Notebook: redesigning a three-helix face against a Pasteurella protein-tyrosine-phosphatase

The target is a protein-tyrosine-phosphatase from Pasteurella, possibly one domain of a longer protein. Enzymes of this class remove phosphate groups from tyrosine side chains.

Target sequence: MFENILVVCMGNICRSPVGEKLLQYYFPEKKIISAGIVVEESGLVGKTADPKMIQIAKQSNLDISSHLAQQVTTIHCNQAELILVMDKGQIELVHQLCPASIGKVMLFGHWLIPQLEIPDPYKKDISIYDSVYKKLELAAYHWKQKL

The binder is a 94-residue helical miniprotein.

Starting binder sequence: SERIREYIRRIQKAETVEDLYKLYKEFIKEDDDGEDEDIFQIAAMLLNIREKKREHGSSYVEEFLELMEEKIEKVEDEEARRELEEILERIERE

The two are predicted to dock like this:
Amino acid sequence: MFENILVVCMGNICRSPVGEKLLQYYFPEKKIISAGIVVEESGLVGKTADPKMIQIAKQSNLDISSHLAQQVTTIHCNQAELILVMDKGQIELVHQLCPASIGKVMLFGHWLIPQLEIPDPYKKDISIYDSVYKKLELAAYHWKQKL
Amino acid sequence: SERIREYIRRIQKAETVEDLYKLYKEFIKEDDDGEDEDIFQIAAMLLNIREKKREHGSSYVEEFLELMEEKIEKVEDEEARRELEEILERIERE
Repeated sequence: MFENILVVCMGNICRSPVGEKLLQYYFPEKKIISAGIVVEESGLVGKTADPKMIQIAKQSNLDISSHLAQQVTTIHCNQAELILVMDKGQIELVHQLCPASIGKVMLFGHWLIPQLEIPDPYKKDISIYDSVYKKLELAAYHWKQKL
Repeated sequence: SERIREYIRRIQKAETVEDLYKLYKEFIKEDDDGEDEDIFQIAAMLLNIREKKREHGSSYVEEFLELMEEKIEKVEDEEARRELEEILERIERE
């Protein structure tokens, strides 16, 4: 059973906090957390989610305002039974950072046809944030039906 | 492809995280058609499920196996799909 799920993106301020909260909403009994691949090197440790994404999520009654960005660690990867990433490039990066993640990593958009890669909205127009949010929402809904 | 089927078999023989990582590094050095990477990940997931079953018993992995069945069903490479299905069935029997 997938009791521990880790949602990963690059900065842990736009995509993975949304993915985390959406899945946690669908699976209140599971332990679902999020982290980022480059959070430490980007100076993002402890930062809140991106204000534009907080705004977009709130319009859909999803509260991510309490989220604090964290760096993905080997402890996170060891504890997770499933690791969900935003694009195929992140699969390779997660494996390199955390070799124990091999065999645990799937795309957040895995169940869509074709499989959906979710682009980084950071520093782009609000319309891009909305598009990314809708992709995350659709992908999370499909996970609800599989888990 | 014959290349990915060779990796499926080598992955199933891996005994440590280090073994898997060496196979992964070797695998990614060459271009692939995209599906071969997905097949590699499925084979590695099956190895992890087998270890989890050995540690925690059959009921712990039941839903995990159902998810893997659905992933394998979508594999287009028929020979690789059949090898993955055989591995899944073996895990269920063990």

The structures here are computed, and so are the verdicts on binding: they reflect how good each interface is predicted to look, and no experiment stands behind them.

In the starting model, three binder helices share the contact surface. Helix 2 places V17, L20, Y21 and Y24 against target residues P99, A100 and I102, with Y24 also hydrogen-bonded to H95. Helix 3 sits over the loop that follows: A44 rests on I102, M45 lies against G103 and M106, and the side chain of N48 hydrogen-bonds to the backbone of I102 and G103. Helix 4 covers the target's first residues and its C-terminal end. There Y60 meets M1 and E81, E63 touches M1, F64 and L67 cover F2, L67 also reaches M106 and W111, E70 forms a salt bridge with K146, and K71 leans on H110. The site is therefore mixed: greasy patches, exposed loop backbone, and charged residues at the edges. Each mutant below is built on the running best and compared with it.

1. The first mutant carries Y60V, a substitution at the start of helix 4. Binding is predicted to be weaker, a plain loss, and the running best remains the starting design. Y60 lies against target E81 and hydrogen-bonds to it through its side chain, while its backbone pairs with the backbone of M1. V60 keeps only a marginal touch on M1. The likely reason is that valine is smaller and has no polar group to offer E81.

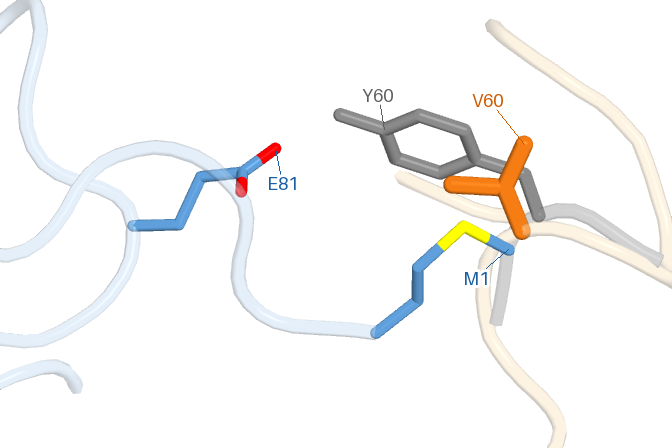
Close-up of Y60V with target residues M1 and E81; the old side chain is gray, the new one orange and the target blue. Only one of the repeated predictions is pictured each time, with dashes for its possible hydrogen bonds; only those that persist from model to model count as bonds in the text.

2. The second mutant carries M45F, in the middle of helix 3. This substitution is predicted to strengthen binding, a plain gain, and it becomes part of the running best. M45 covers G103 and M106; F45 covers both and also meets L82, K104 and V105. Nearby, Y21 now reaches Q96, and the hydrogen bond to H95 passes from Y24 to Q41. A broad, flat, nonpolar ring probably suits this largely greasy pocket better than the slimmer methionine chain.

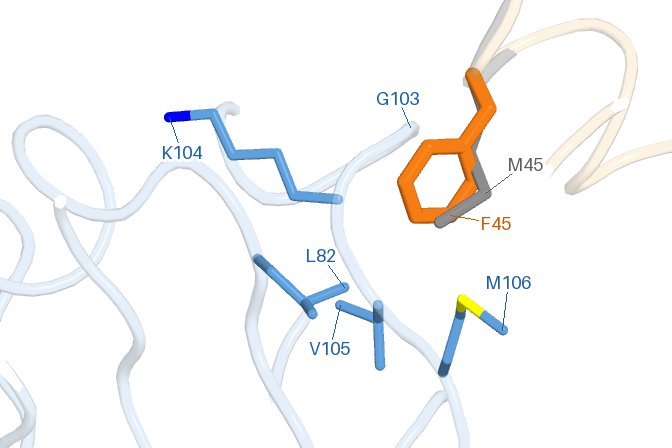
Close-up of M45F with target residues L82, G103, K104, V105 and M106.

3. Two substitutions arrive together in this mutant: Q41R on helix 3 and L67I on helix 4. Predicted affinity is about level with the running best, which stays as it was. R41 gives up the hydrogen bond to target H95 and rests on I91 instead. I67 still covers F2 and W111 but no longer reaches W143. Elsewhere Y24 regains its bond to H95, and binder K52 forms a salt bridge with target E81, while Y21 loses Q96. Gains and losses may simply offset one another, and the pair cannot be separated.

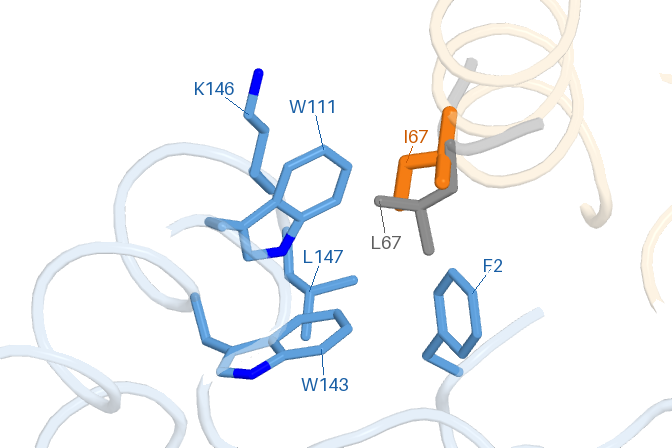
Close-up of L67I with target residues F2, W111, W143, K146 and L147.

4. The next mutant combines A44G on helix 3 with E63L on helix 4. A large loss of affinity is predicted, and neither change is kept. In the running best, A44 sits on target I102 and E63 lies over M1 and F2. In the mutant, neither new residue has a reliably placed position against the target. Glycine tends to loosen a helix, which may contribute, but nothing here shows which of the two substitutions does the damage.

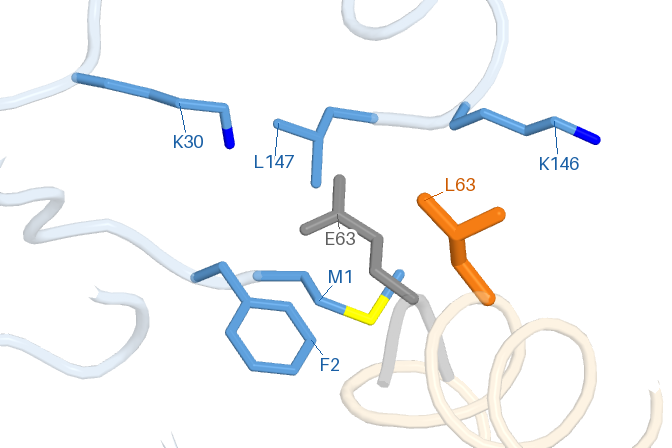
Close-up of E63L with target residues M1, F2, K30, K146 and L147.

5. F45Y returns to the helix 3 position that holds phenylalanine in the running best. The change is predicted to weaken binding greatly and is dropped. F45 spreads over L82, G103, K104, V105 and M106; Y45 stays close to only G103 and M106, though its side chain gains a hydrogen bond to the backbone of V105. Q41 also loses its bond to H95. The inference is that a polar hydroxyl fits poorly in this mostly nonpolar pocket, and that one new hydrogen bond does not repay the lost contact.

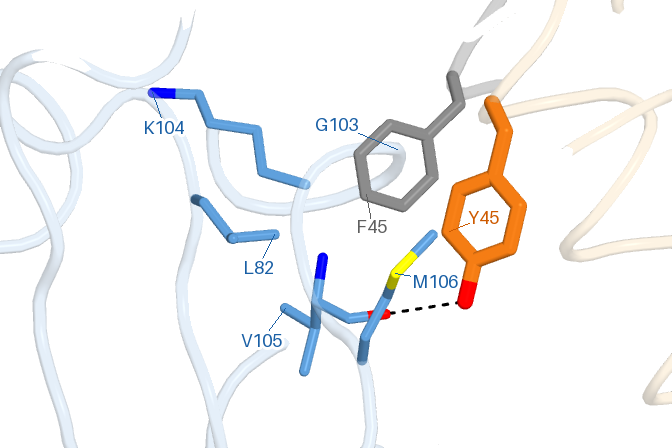
Close-up of F45Y with target residues L82, G103, K104, V105 and M106.

6. I28M alters the far end of helix 2, at the rim of the interface. Predicted binding hardly moves, so the running best is unchanged. I28 leans on target E92, and M28 only grazes it. Both side chains are nonpolar and the partner is a charged residue, so there is probably little to win or lose at this contact.

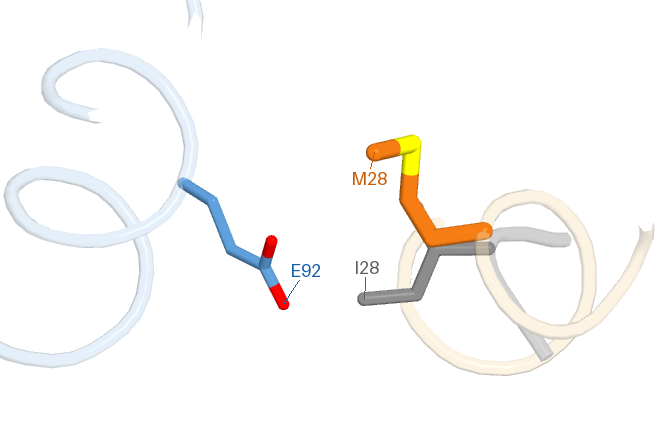
Close-up of I28M with target residue E92.

7. Y24L changes a central residue of helix 2. The expected effect is a severe reduction in affinity, and Y24 is retained. Y24 lies across target E92, H95 and I102, whereas L24 has no dependable placement against any of them. Leucine is greasy enough for I102, but it lacks the aromatic ring and hydroxyl that let tyrosine sit among both polar and nonpolar neighbors, which is a plausible reason for the drop.

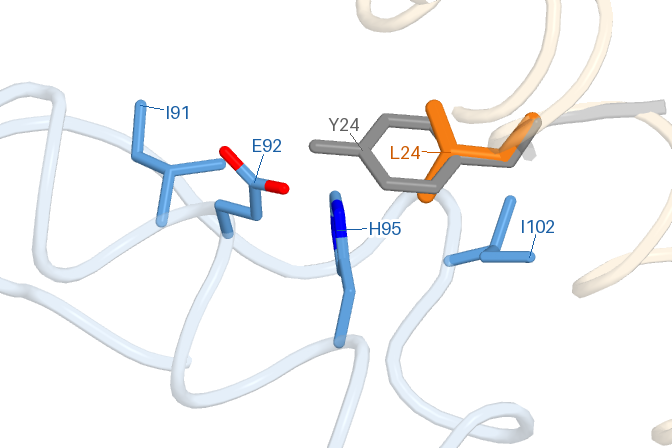
Close-up of Y24L with target residues I91, E92, H95 and I102.

8. N48K tests the helix 3 residue that faces the target's G103 loop. This mutant is predicted to bind far more weakly than the running best, and it is not carried forward. The side chain of N48 hydrogen-bonds to the backbone of G103. K48 still lies against G103 but makes no such bond, and although Y24 regains its bond to H95, F64 loses its contact with E81. Lysine is longer and charged, and it seems a poor replacement for a compact amide beside exposed backbone.

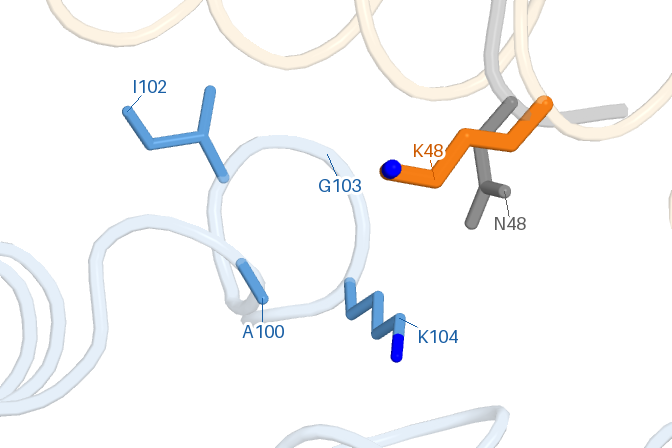
Close-up of N48K with target residues A100, I102, G103 and K104.

9. Y60D goes back to the start of helix 4, this time with an acidic side chain. A large predicted loss follows, and Y60 stays. The tyrosine's contact and hydrogen bond with target E81 vanish, as does its backbone pairing with M1, leaving D60 with a faint touch on M1. Other contacts shift too: F45 gains F2 but gives up V105, and K71 loses its hydrogen bond to H110. Aspartate is short and negatively charged, so it is presumably unwelcome near the equally negative E81.

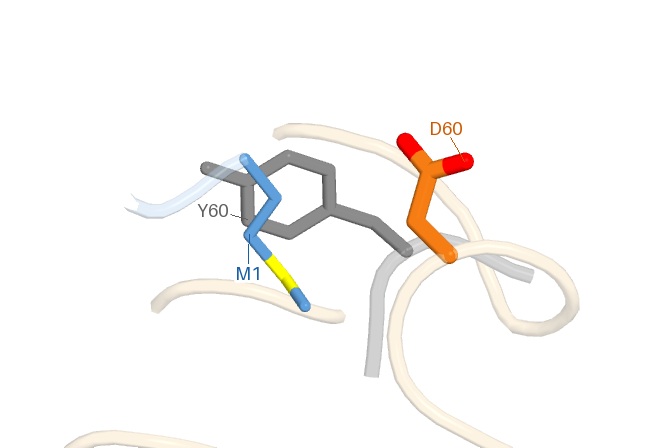
Close-up of Y60D with target residue M1, the old binder laid onto the new pose.

10. E70N shortens and neutralizes an acidic residue on helix 4. Binding is predicted to be much weaker, and the running best holds. E70 sits against target W111 and K146 and forms a salt bridge with K146. N70 keeps W111 only. The simplest reading is that asparagine has no negative charge with which to hold the lysine.

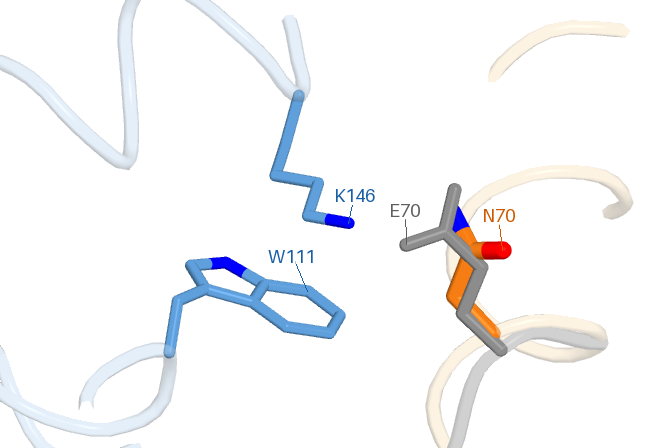
Close-up of E70N with target residues W111 and K146.

11. F40Y adds a single hydroxyl to a helix 3 residue. Predicted affinity falls sharply, and the substitution is set aside. F40 has only a slight contact with target I102 to begin with, and Y40 has no well-defined place at the interface. So small a contact does not account for so large a drop, and the reason stays open.

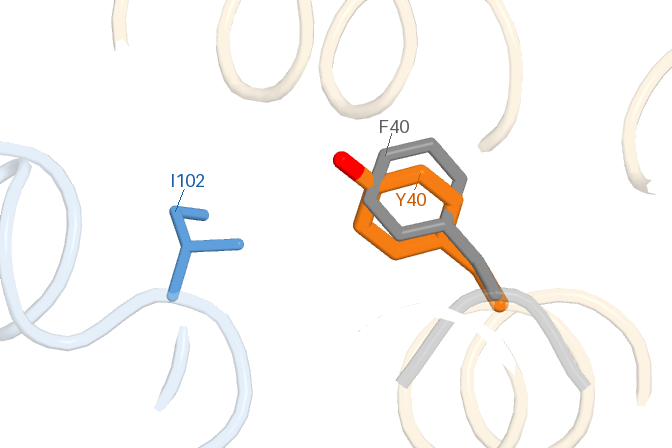
Close-up of F40Y with target residue I102.

12. E70Q keeps the length of the glutamate on helix 4 but removes its charge. It too is predicted to cost a great deal of affinity, and E70 remains. Q70 stays on W111 and even hydrogen-bonds to K146, yet the salt bridge is gone; at the edge, I28 also loses E92. Since size and shape barely change, the missing negative charge is the likeliest cause.

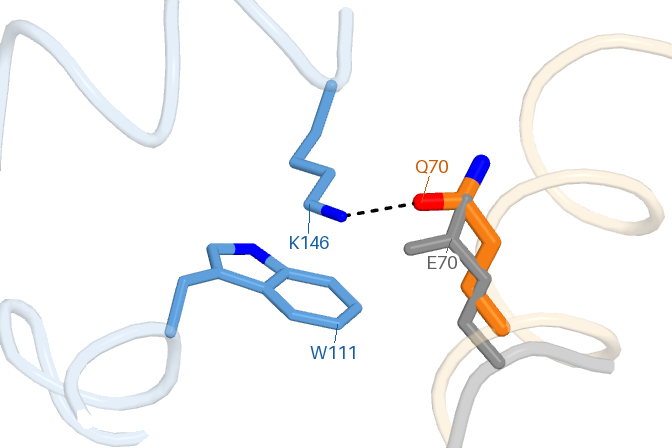
Close-up of E70Q with target residues W111 and K146.

13. This mutant pairs F45Y on helix 3 with K71Y on helix 4. The pair is expected to reduce affinity greatly, and neither is adopted. Y45 hydrogen-bonds to the backbone of E81 and K104 but loses L82, V105 and M106. Y71 still covers M106 and H110 but lacks the hydrogen bond that K71 makes to H110. N48 also loses its bond to the G103 backbone. F45Y alone already brings a large predicted loss, so its added polarity may explain much of this one; the share due to K71Y is unknown.

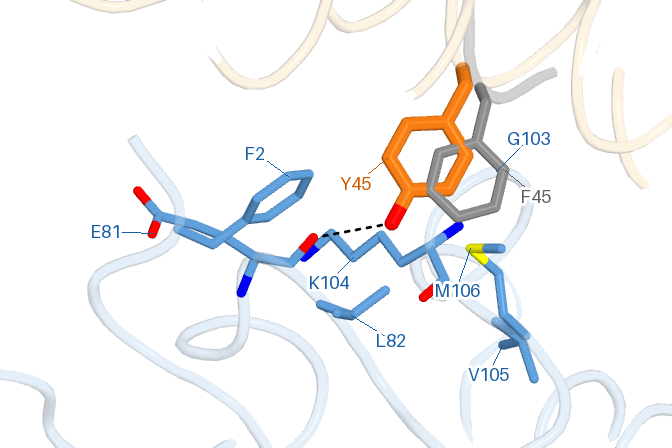
Close-up of F45Y with target residues F2, E81, L82, G103, K104, V105 and M106.

14. E63Q and L67A are made together on helix 4. Predicted binding is stronger, a plain gain, and both substitutions enter the running best. E63 leaves M1 and F2, and Q63 lies against K146 instead. L67 covers F2, W111 and W143, while the smaller A67 keeps W111 and adds K146. Farther off, D38 forms a salt bridge with target K88, F45 reaches F2 and Y21 touches H95, but V17 loses P99 and A44 loses I102. The contacts do not show which change matters, though a small side chain at 67 is evidently compatible with a good predicted interface.

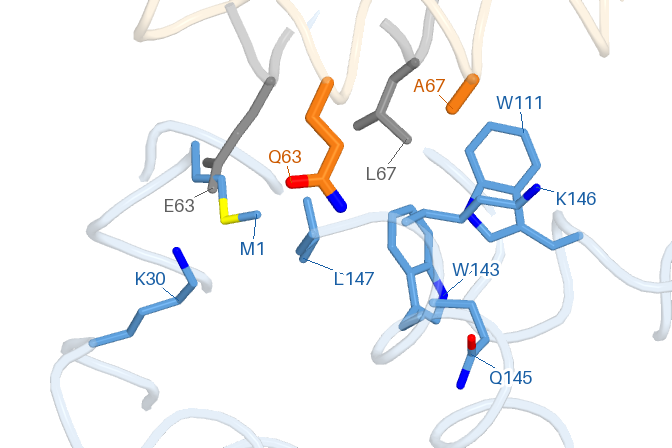
Close-up of L67A and E63Q with target residues M1, K30, W111, W143, Q145, K146 and L147.

15. Q41I on helix 3 is combined with E70Y on helix 4. The double mutant is predicted to bind far less well, and the running best stands. I41 cannot keep the hydrogen bond to target H95 and only skims H95 and V105. Y70 loses the salt bridge with K146 and settles on no target residue. The lost charge at 70 is a likely contributor, in line with E70N and E70Q, but the effect of Q41I cannot be read separately.

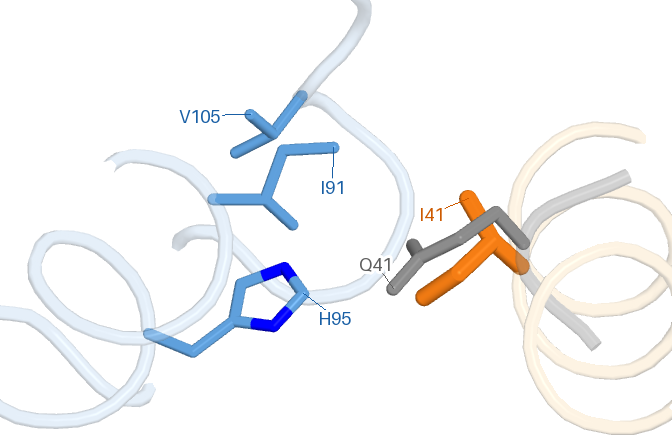
Close-up of Q41I with target residues I91, H95 and V105.

16. K74E reverses a charge near the end of the helix 4 contact surface. No real change in affinity is predicted, and K74 is kept. Lysine and glutamate both rest against target I113. Around them V17 regains P99 and Y24 its bond to H95, while L20 loses I102 and Y21 loses H95 and Q96. Since I113 is uncharged, the sign of the charge probably matters little here.

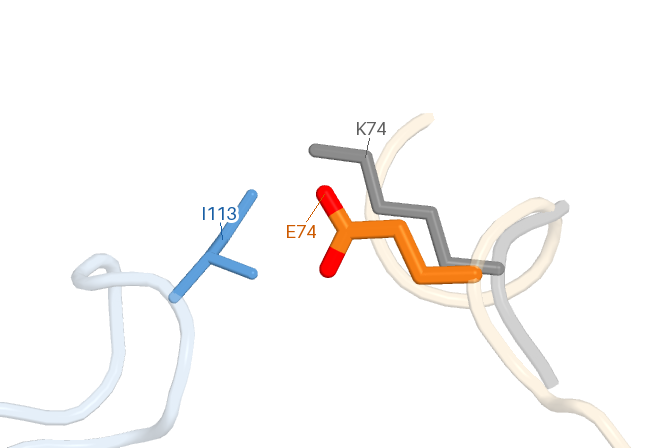
Close-up of K74E with target residue I113.

17. N48Q lengthens the helix 3 amide by one carbon. A large predicted loss results, and N48 stays in place. N48 touches G103 and hydrogen-bonds to its backbone; Q48 has no trustworthy position there. The chemical group is the same, so the extra length is the probable problem.

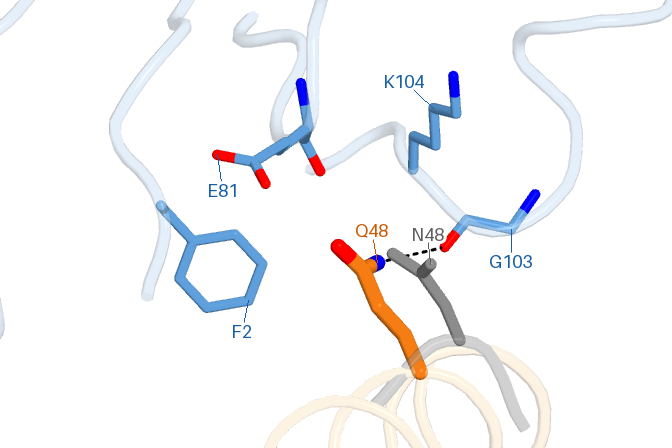
Close-up of N48Q with target residues F2, E81, G103 and K104.

18. I28M is tried again on helix 2, now with Q63 and A67 in the background. This time it is predicted to strengthen binding, a plain gain, and it joins the running best. As before, M28 only brushes target E92 where I28 leans on it. V17 regains P99 and D38 gains a hydrogen bond to Q115, while L20 loses I102. The local contact does not explain the gain; the benefit may depend on the altered background.

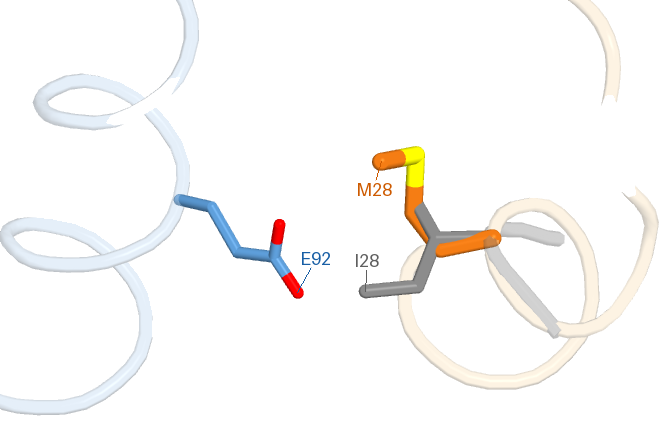
Close-up of I28M with target residue E92.

The last mutant is the overall best. It carries M45F, E63Q, L67A and I28M, and its predicted binding is far stronger than that of the starting design.

Final binder sequence: SERIREYIRRIQKAETVEDLYKLYKEFMKEDDDGEDEDIFQIAAFLLNIREKKREHGSSYVEQFLEAMEEKIEKVEDEEARRELEEILERIERE

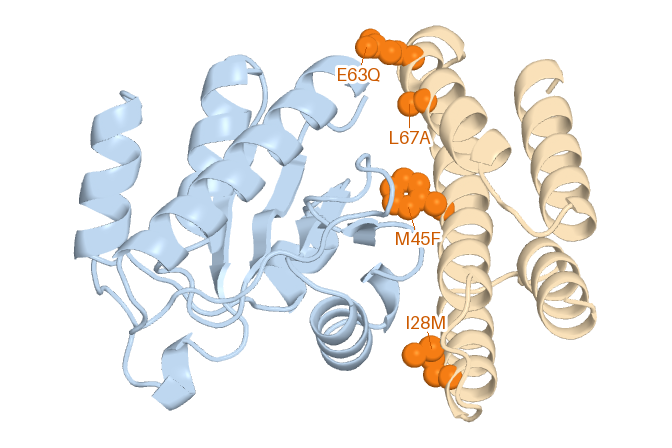
The whole final complex, with the target pale blue, the binder pale orange and the side chains that differ from the start shown as orange spheres.

What this target wants from a binder, as far as these predictions go, is a nonpolar center framed by a few exact polar contacts. Position 45 carries the center: the pocket formed by L82, G103, K104 and M106 favors phenylalanine over methionine, and tyrosine fares badly there both alone and in a pair. Next to it, position 48 favors asparagine, short enough to hydrogen-bond to the G103 backbone; lysine and the longer glutamine are both predicted to cost much.

On helix 4, position 70 calls for a negative charge opposite K146. Asparagine and glutamine each fail alone in the predictions, and tyrosine fails within a pair. Position 60 favors tyrosine, which can hydrogen-bond to E81; valine loses that bond, and aspartate, which also brings a like charge, fares worse still. On helix 2, position 24 favors tyrosine beside H95 and I102, with leucine the only alternative tried.

Other lessons are looser. Glutamine at 63 and alanine at 67 help as a pair, with no way to divide the credit. Methionine at 28 is neutral in one background and helpful in another. Position 74 tolerates either charge. Glutamine at 41 can hydrogen-bond to H95, but its replacements were tried only in pairs, with mixed results. F40 is best left alone, though the contacts do not say why, and glycine at 44 remains suspect but unproven. Above all, the predictions advise against putting extra polarity into the pocket at 45, removing the charge at 70, or lengthening the side chain at 48.